Mutating a nanobody against an Aha1-like domain

The target was an Activator of Hsp90 ATPase homologue 1/2-like C-terminal domain-containing protein from Alphaproteobacteria.

Target sequence: MSQILNLNLEEFYPHPLERVWQALTDPAAISEWLMPCDFQPVVGHKFTIRGNATENWRGFTHCEVLTLEAPTLMEWLWESTDIEEPTRVSFELQSFQGGTKLSLRHTGTTTRKDIESLSSGWPQKLRQLKELLFNLEC

Starting nanobody, numbered sequentially along the chain: QVQLVESGGGLVQAGGSLRLSCAASGIDLSRLAVAWYRQDPGKQRALVARIIGGGLIHYDDSVKGRFTISRDNAKNTVHLQMNSLKPEDTAVYYCNAASRRRGLDYWGQGTQVTVSS

Computed backbone of the complex, before any changes:
Amino acid sequence: MSQILNLNLEEFYPHPLERVWQALTDPAAISEWLMPCDFQPVVGHKFTIRGNATENWRGFTHCEVLTLEAPTLMEWLWESTDIEEPTRVSFELQSFQGGTKLSLRHTGTTTRKDIESLSSGWPQKLRQLKELLFNLEC
Amino acid sequence: QVQLVESGGGLVQAGGSLRLSCAASGIDLSRLAVAWYRQDPGKQRALVARIIGGGLIHYDDSVKGRFTISRDNAKNTVHLQMNSLKPEDTAVYYCNAASRRRGLDYWGQGTQVTVSS
């Protein structure tokens, strides 16, 4: 049964905006903080995130880069199911208190299982992005 | 078989320059975090510089402005340009290529850098 997805997350990164943007959009960095995939920072580029299937995820997600406005905004189409239309995720950066605030918004209509998967998954990936930036310096 | 091979070390006078190279075979460096570490006798290896992807770069404070890390994906090679060398830069330098997510952690054999007064 289709449900409204309206996920909003914020995370603070104690790093310059340009460094966070590079980590968010670099193909090698994405493979570390998100998942191994063939992402390229080019509008219209299609890529697939692959992993182990779970109860709530088929094991792959088809994506397309919709918006890329360096160094502050990136948006993707996000297709995690066979039976629902793609959803949309946006990553927006702004300078904040000597670092960078990231606002993630993921919106659309999808299944309850997809909403559960996204709601638990995105906080974990944003923590992995924080870890990547920390490990860069350590 | 994965190998990282460092080259470009040697003896140089203070104020001089060296260019270290880390060439990889059996693995693609463009998708890995690549770093230079140094090791002083009896001490643990210490990070000198790291590069991820095309330009996500960090330097230890002691080398900022003097050392430059760079990546040449066509040659599957990472370089460390070492300028304004000081006797304190004397150490064995190691190349490391790693991915925490993929459980990869490769090291070269090391190359000696000696900076004389």
């Amino acid at each position: 049964m289709s449900q409204i997805l309206n996920l909003n997350l914020e995370e603070f990164y104690p790093h310059p905006l340009e460094r966070v943007w590079q980590a968010l959009t670099d193909p090698a960095a994405i493979s570390e903080w998100l998942m191994p995939c063939d992402f390229q920072p080019v509008v219209g580029h299609k890529f697939t995130i692959r992993g182990n299937a779970t109860e709530n995820w088929r094991g792959f997600t088809h994506c397309e880069v919709l918006t890329l406005e360096a160094p502050t905004l990136m948006e993707w189409l996000w297709e995690s199911t066979d039976i629902e239309e793609p959803t949309r995720v946006s990553f927006e950066l702004q300078s904040f208190q000597g670092g960078t605030k990231l606002s993630l918004r993921h919106t659309g209509t999808t299944t309850r299982k997809d909403i559960e998967s996204l709601s638990s998954g995105w906080p974990q990936k944003l923590r992995q992005l924080k870890e990547l930036l920390f490990n860069l310096e350590c | 078989q994965v190998q990282l091979v460092e080259s470009g070390g040697g003896l140089v006078q203070a104020g001089g320059s060296l260019r270290l190279s880390c060439a990889a075979s059996g693995i693609d460096l463009s998708r890995l975090a690549v770093a230079w570490y140094r090791q002083d006798p009896g001490k643990q290896r210490a990070l000198v510089a790291r590069i991820i992807g095309g330009g996500l770069i960090h330097y230890d404070d002691s080398v900022k402005g003097r050392f430059t890390i760079s990546r040449d994906n066509a040659k599957n090679t990472v370089h460390l340009q070492m300028n304004s060398l000081k006797p304190e830069d004397t150490a064995v330098y190691y190349c490391n290529a790693a991915s925490r997510r993929r459980g990869l952690d490769y090291w070269g054999q090391g190359t000696q850098v000696t900076v004389s007064s």

All structures, and all judgments of whether binding rose, fell or held, were computed rather than measured.

1. The first mutant combined Gly53Arg and Arg101Tyr in the binder. Gly53, in CDR2, grazed target Asp26 and Ala28. Arg101, in CDR3, lay against target Glu32 and Met35, hydrogen-bonded to Glu32, Leu34 and Gln128, and sat near the like charge of Lys125. With both in place, the binder was predicted to underperform the parent sequence by far. No reliable pose emerged; arginine may have been too large for the glycine's place.

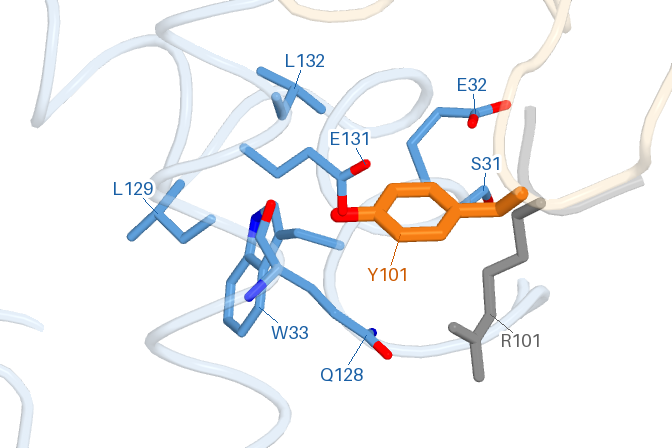
Arg101Tyr near target Glu32 and Gln128, with the old side chain gray, the new one orange and target residues blue. The close-ups each come from a single predicted structure, whose polar contacts are dashed; only those that persist from model to model count as bonds in the text.

2. Gly53Asn came with Arg102Thr in CDR3. Gly53 skirted target Asp26 and Ala28, and Arg102 only brushed Glu32. Introduced into the binder, the pair severely compromised predicted affinity. The complex could not be modelled with confidence. Both failures involved Gly53, suggesting that it lacked room for a side chain or needed glycine's backbone flexibility.

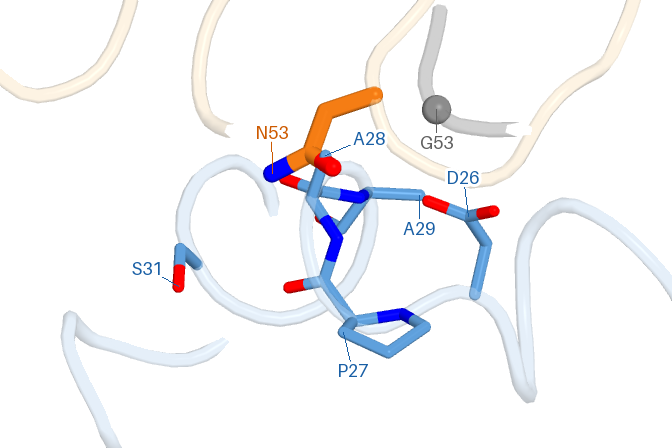
Gly53Asn beside target Asp26, Pro27 and Ala28.

3. Ile52Thr and Gly53Asp changed neighbors in CDR2. Ile52 rested on target Ala28, Ala29 and Leu136, with Gly53 at that patch's edge. The pair seemed highly unfavorable to predicted binding. The binder adopted another pose, in which neither residue kept a steady contact. Threonine probably covered the nonpolar patch poorly, and aspartate may have repelled target Asp26.

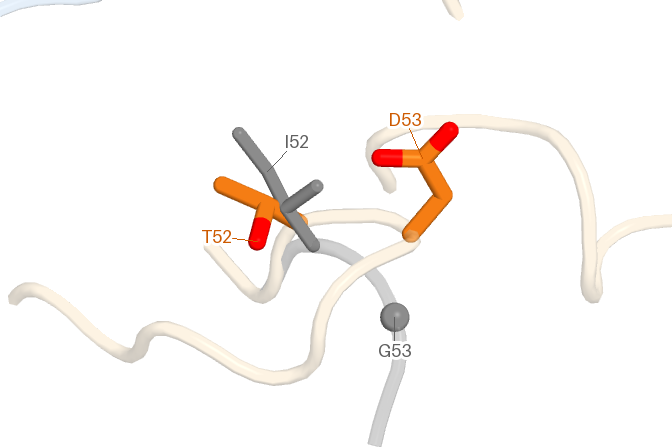
Ile52Thr and Gly53Asp, with no target residue near enough to be drawn.

4. Leu56Arg was paired with Arg100Ser. Leu56, in CDR2, nestled among target Arg19, Ala23 and Leu136, while Arg100, in CDR3, touched Asn135 and bonded through its backbone to Glu32. This mutant fell far below the parent sequence in predicted binding. It docked differently, with Ser100 against target Pro86, Thr87 and Arg88, and Arg56 without a stable partner. A positive charge plausibly suited neither the nonpolar site nor target Arg19.

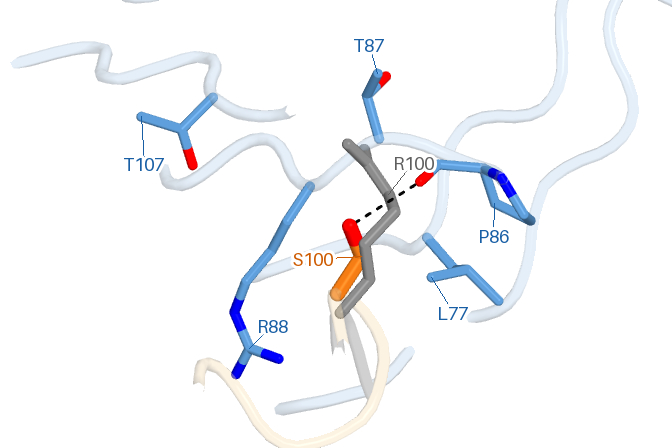
Arg100Ser near target Pro86, Thr87 and Arg88.

5. Next came Arg31His and His58Tyr. Arg31, in CDR1, hydrogen-bonded to the backbone of target Pro27, and His58, in CDR2, leaned on Leu136 and Glu137. Together they reduced computed affinity. Tyr58 kept both partners, but His31 merely grazed target Glu32, and the backbone bonds from binder Gly55 to Gln22 and from Arg101 to Glu32 disappeared. The loops may have shifted, though neither mutation could be singled out.

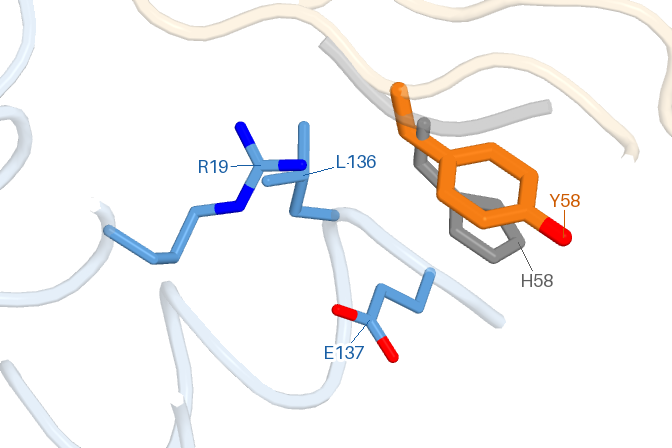
His58Tyr beside target Arg19, Leu136 and Glu137.

6. Leu56Tyr and Arg101Leu replaced the leucine among target Arg19, Ala23 and Leu136 and the arginine reaching Glu32, Leu34, Met35 and Gln128. The combination appeared very harmful to predicted binding. No dependable pose was found. Tyrosine may have been too bulky for the leucine's site, while the part played by Leu101 stayed unclear.

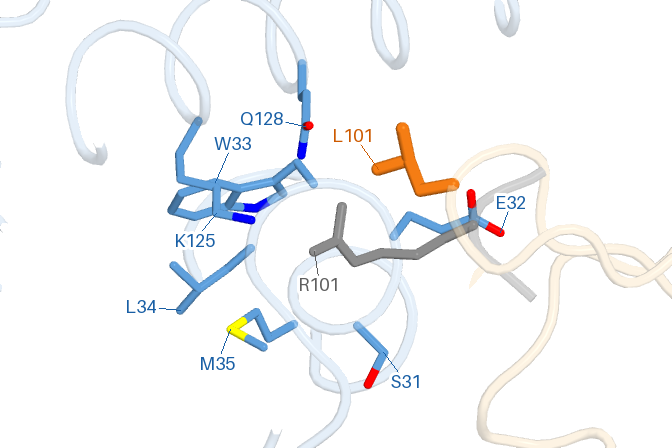
Arg101Leu near target Glu32, Met35, Lys125 and Gln128.

7. His58Arg was joined by Ala98Phe. His58 lay on target Leu136 and Glu137, whereas Ala98, in CDR3, had no lasting contact. With these mutations, the binder was expected to do far worse than the parent sequence. Its placement was uncertain, so contacts offered no explanation. Arginine might have paired with target Glu137, but would also have brought a like charge near Arg19.

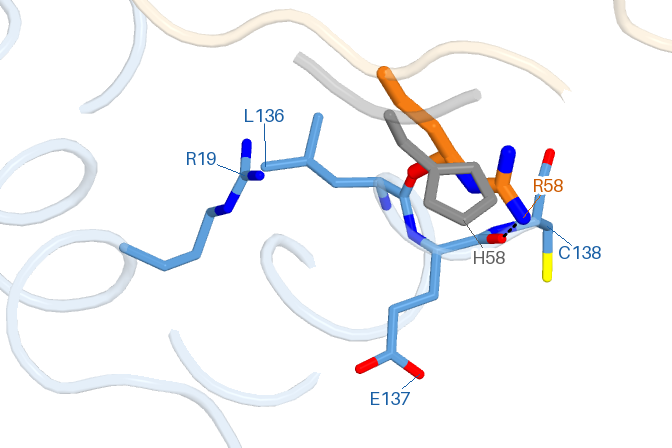
His58Arg near target Arg19, Leu136 and Glu137.

8. Gly55Thr accompanied Arg101Ala. Gly55, in CDR2, made one backbone hydrogen bond to target Gln22, while Arg101 had its network around Glu32, close to Lys125. The pair improved predicted affinity, and this mutant became the parent sequence. Thr55 rested against target Gln22 and bonded to Asp26 through both backbone and hydroxyl. Ala101 retained only its packing and backbone bond with Glu32, so arginine's longer reach was dispensable here. The gain may have come from anchoring Asp26, from relieving repulsion with Lys125, or both.

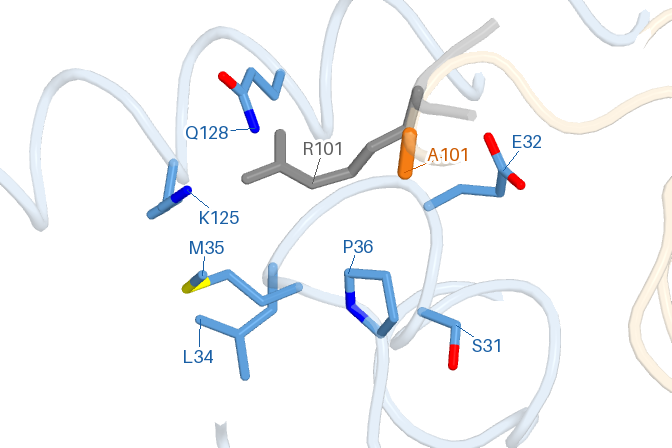
Arg101Ala near target Glu32, Met35 and Lys125.

9. Arg31Phe and Gly54Tyr introduced two aromatic rings. In the new parent sequence, Arg31 hydrogen-bonded to target Ser31, and the backbone of Gly54, in CDR2, to Asp26. The mutations seemed inconsequential for predicted binding and were not kept. Tyr54 preserved the backbone bond, Phe31 brushed target Ala28 and Glu32, and binder Arg100 left Asn135. Both rings probably found room but little to grip.

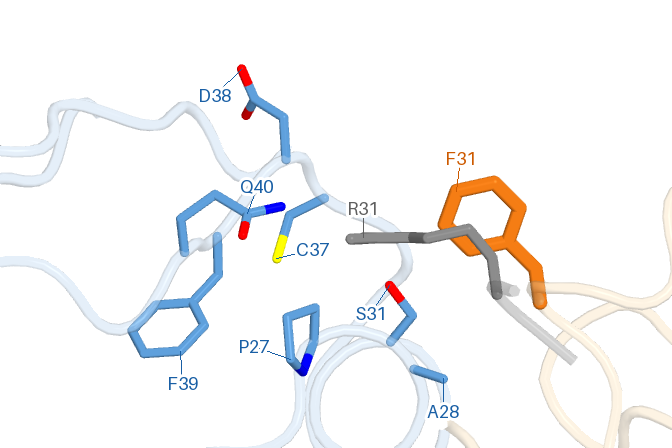
Arg31Phe near target Pro27, Ala28 and Ser31.

10. Gly54Lys was tested with Leu56Tyr. Gly54 bonded to target Asp26, and Leu56 sat among Arg19, Gln22, Ala23 and Leu136. So altered, the binder trailed the parent sequence badly in predicted binding. No trustworthy pose was obtained. Since position 54 had accepted a large residue and Leu56Tyr had already featured in a failure, the tyrosine was the likelier cause.

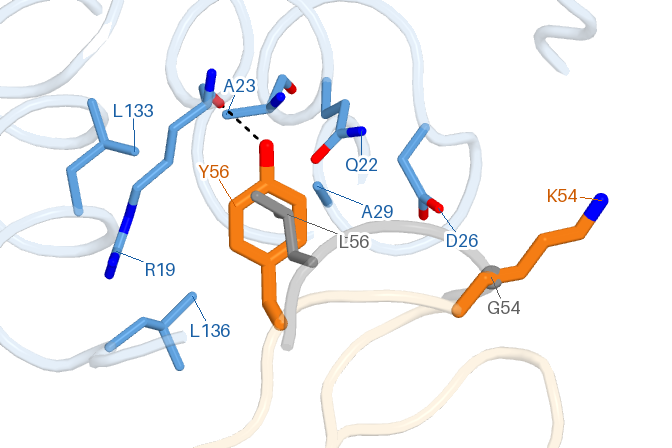
Gly54Lys and Leu56Tyr near target Arg19, Ala23, Asp26 and Leu136.

11. Ile52Leu and Arg100Leu placed a leucine in each of two loops. Ile52 covered target Ala28, Ala29 and Leu136; Arg100 touched Asn135 and bonded through its backbone to Glu32. Computed affinity rose, and both mutations were carried forward. Leu52 kept the two alanines and met target Leu132 in place of Leu136. Leu100 held the backbone bond and lay against Glu131. Nonpolar contact along this target helix may have improved, although the two contributions were not separated.

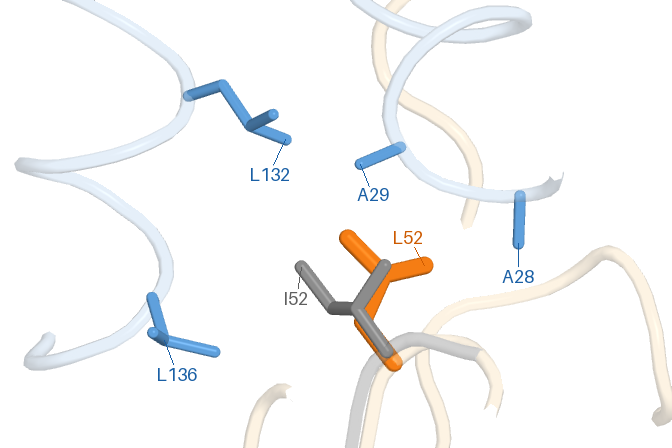
Ile52Leu against target Ala28, Ala29, Leu132 and Leu136.

12. Gly53Met came with Ser99Leu. Gly53 lightly touched target Asp26 and Ala28, and Ser99, in CDR3, hydrogen-bonded to Glu32. The pair appeared strongly unfavorable to predicted binding. The model settled on no credible pose. Leucine could not replace serine's hydroxyl, and position 53 had now fared badly with charged, polar and nonpolar residues, consistent with a need for glycine.

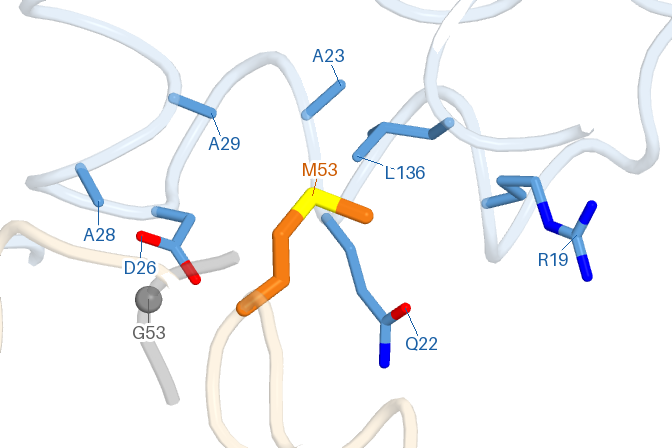
Gly53Met near target Asp26, Ala28 and Ala29.

13. Arg31Trp and Arg50Leu replaced two arginines. Arg31 by now only skimmed target Ser31, Glu32 and Cys37. Arg50, in CDR2, lay on Leu136 and hydrogen-bonded to the backbones of Asn135 and Leu136. The mutant was predicted to perform far below the parent sequence. Trp31 settled on target Pro27 and Ala28, and Leu50 still touched Leu136, but both hydrogen bonds vanished. Binder Leu47 also lost Glu137, and Leu100 lost Glu131. Arginine had probably anchored the exposed carbonyls at the helix end, which leucine could not do.

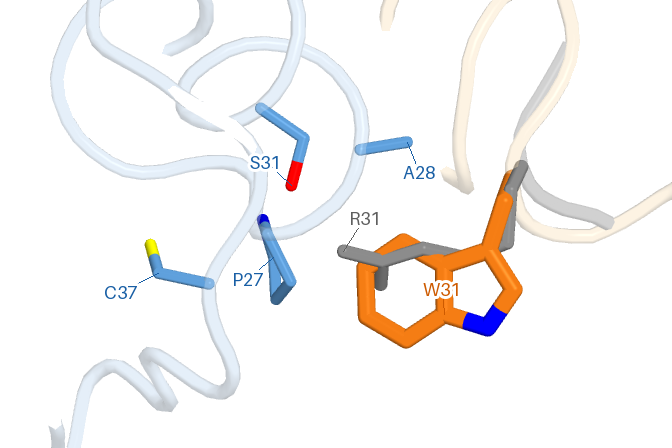
Arg31Trp near target Pro27, Ala28 and Ser31.

14. Thr55Ser was combined with His58Arg. Thr55 touched target Gln22 and bonded twice to Asp26; His58 rested on Leu136 and Glu137. Predicted affinity dropped sharply. Ser55 bonded to Gln22 instead of Asp26, and Arg58 only grazed Arg19, Phe134 and Asn135. Binder Leu47 lost target Glu137 and Cys138, and Arg50 lost its bond to Leu136. Arg58 may have disturbed the target's C-terminal end, while threonine's methyl group may have been needed to orient the hydroxyl.

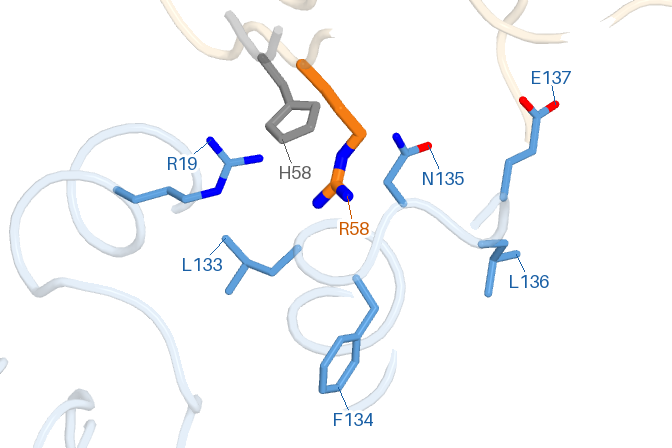
His58Arg near target Arg19, Phe134, Asn135 and Glu137.

15. Arg50Trp and Gly54Arg both fell in CDR2. Arg50 held the backbone of target Asn135 and Leu136, and Gly54 bonded to Asp26. Placed in the parent sequence, they seemed very damaging to predicted binding. No convincing pose resulted. Tryptophan, rigid and with a single hydrogen-bond donor, probably could not reproduce arginine's hold on the helix end.

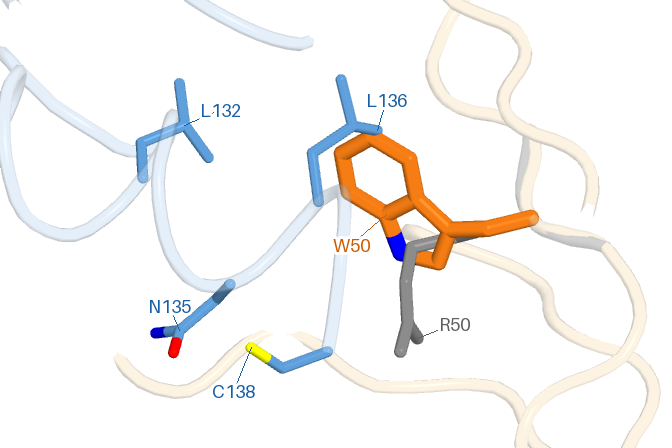
Arg50Trp near target Leu132, Asn135 and Leu136.

16. Ala33Leu, in CDR1, and Ala98Arg, in CDR3, enlarged two residues that had no steady target contact. With them, the binder was predicted to outperform the parent sequence, and it took over that role. Leu33 reached target Glu32, Leu132 and Asn135, while Arg98 just brushed Asn135. Binder Leu100 also gained Leu132 and Asn135. Filling a gap around target Leu132 was a plausible reason, though neither mutation was tested alone.

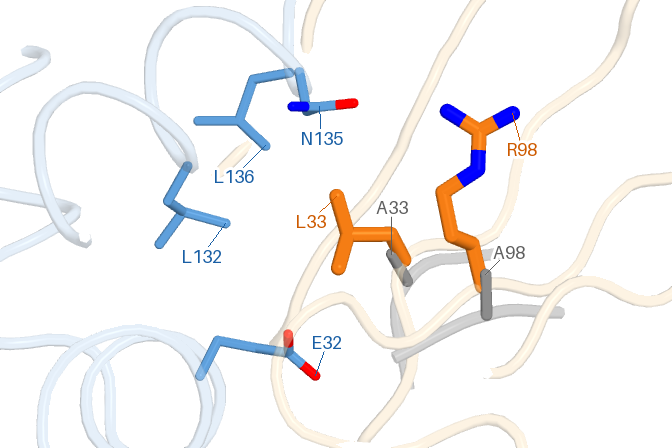
Ala33Leu and Ala98Arg near target Glu32, Leu132 and Asn135.

17. Gly54Asp was paired with Leu56Phe. Gly54 bonded to target Asp26, and Leu56 fitted among Gln22, Ala23, Asp26 and Leu136. The pair greatly weakened computed affinity. Asp54 kept the backbone bond and Phe56 even added target Arg19, but binder Leu33 lost Leu132, and the framework residues Tyr37 and Leu47 lost Cys138 and Glu137, respectively. The ring may have wedged the surfaces apart, and aspartate may have repelled Asp26.

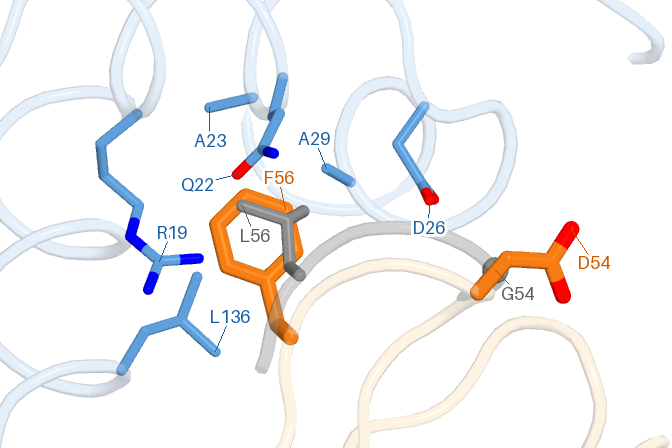
Gly54Asp and Leu56Phe near target Arg19, Ala23, Asp26 and Leu136.

18. His58Tyr returned, alongside Arg98Lys. His58 lay against target Leu136 and Glu137, and Arg98 grazed Asn135. The mutations appeared to make no real difference to predicted binding, and the parent sequence was retained. Tyr58 kept the same partners, and Lys98 hydrogen-bonded to Asn135. Either ring apparently suited position 58, hinting that mutant 5 had suffered from Arg31His.

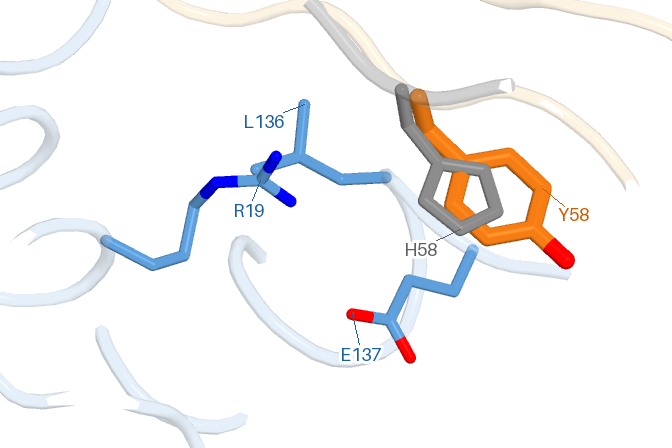
His58Tyr against target Leu136 and Glu137, near Arg19.

The best design overall was mutant 16, carrying Ala33Leu, Ile52Leu, Gly55Thr, Ala98Arg, Arg100Leu and Arg101Ala. Its predicted binding was far better than the starting nanobody's, and its interface was modelled with confidence.

Final sequence: QVQLVESGGGLVQAGGSLRLSCAASGIDLSRLLVAWYRQDPGKQRALVARILGGTLIHYDDSVKGRFTISRDNAKNTVHLQMNSLKPEDTAVYYCNARSLARGLDYWGQGTQVTVSS

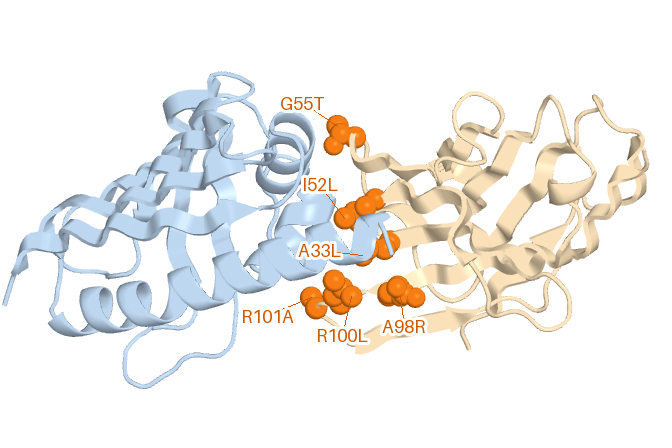
The final complex, with the target pale blue, the binder pale orange and side chains differing from the start as orange spheres.

The predictions favored leucines at binder positions 33, 52, 56 and 100, covering the helical surface formed by target Ala23, Ala28, Ala29, Leu132 and Leu136. Hydrogen bonds surrounded this core: Thr55 and the backbone of residue 54 held target Asp26, the Ile57 backbone held Arg19, and Ser99 and the backbones of Leu100 and Ala101 held Glu32. The target's C-terminal end was best met by Arg50, a ring at position 58, and framework Tyr37 and Leu47. Alanine sufficed at 101, and either arginine or lysine served at 98.

The predictions disfavored any side chain tried at binder position 53, aromatic or charged replacements for Leu56, arginine at 58, and the loss of Arg50. Charge at 54, threonine at 52, serine at 55 and leucine at 99 also appeared only in poor mutants. Because mutations always came in pairs, each of these preferences remained an inference.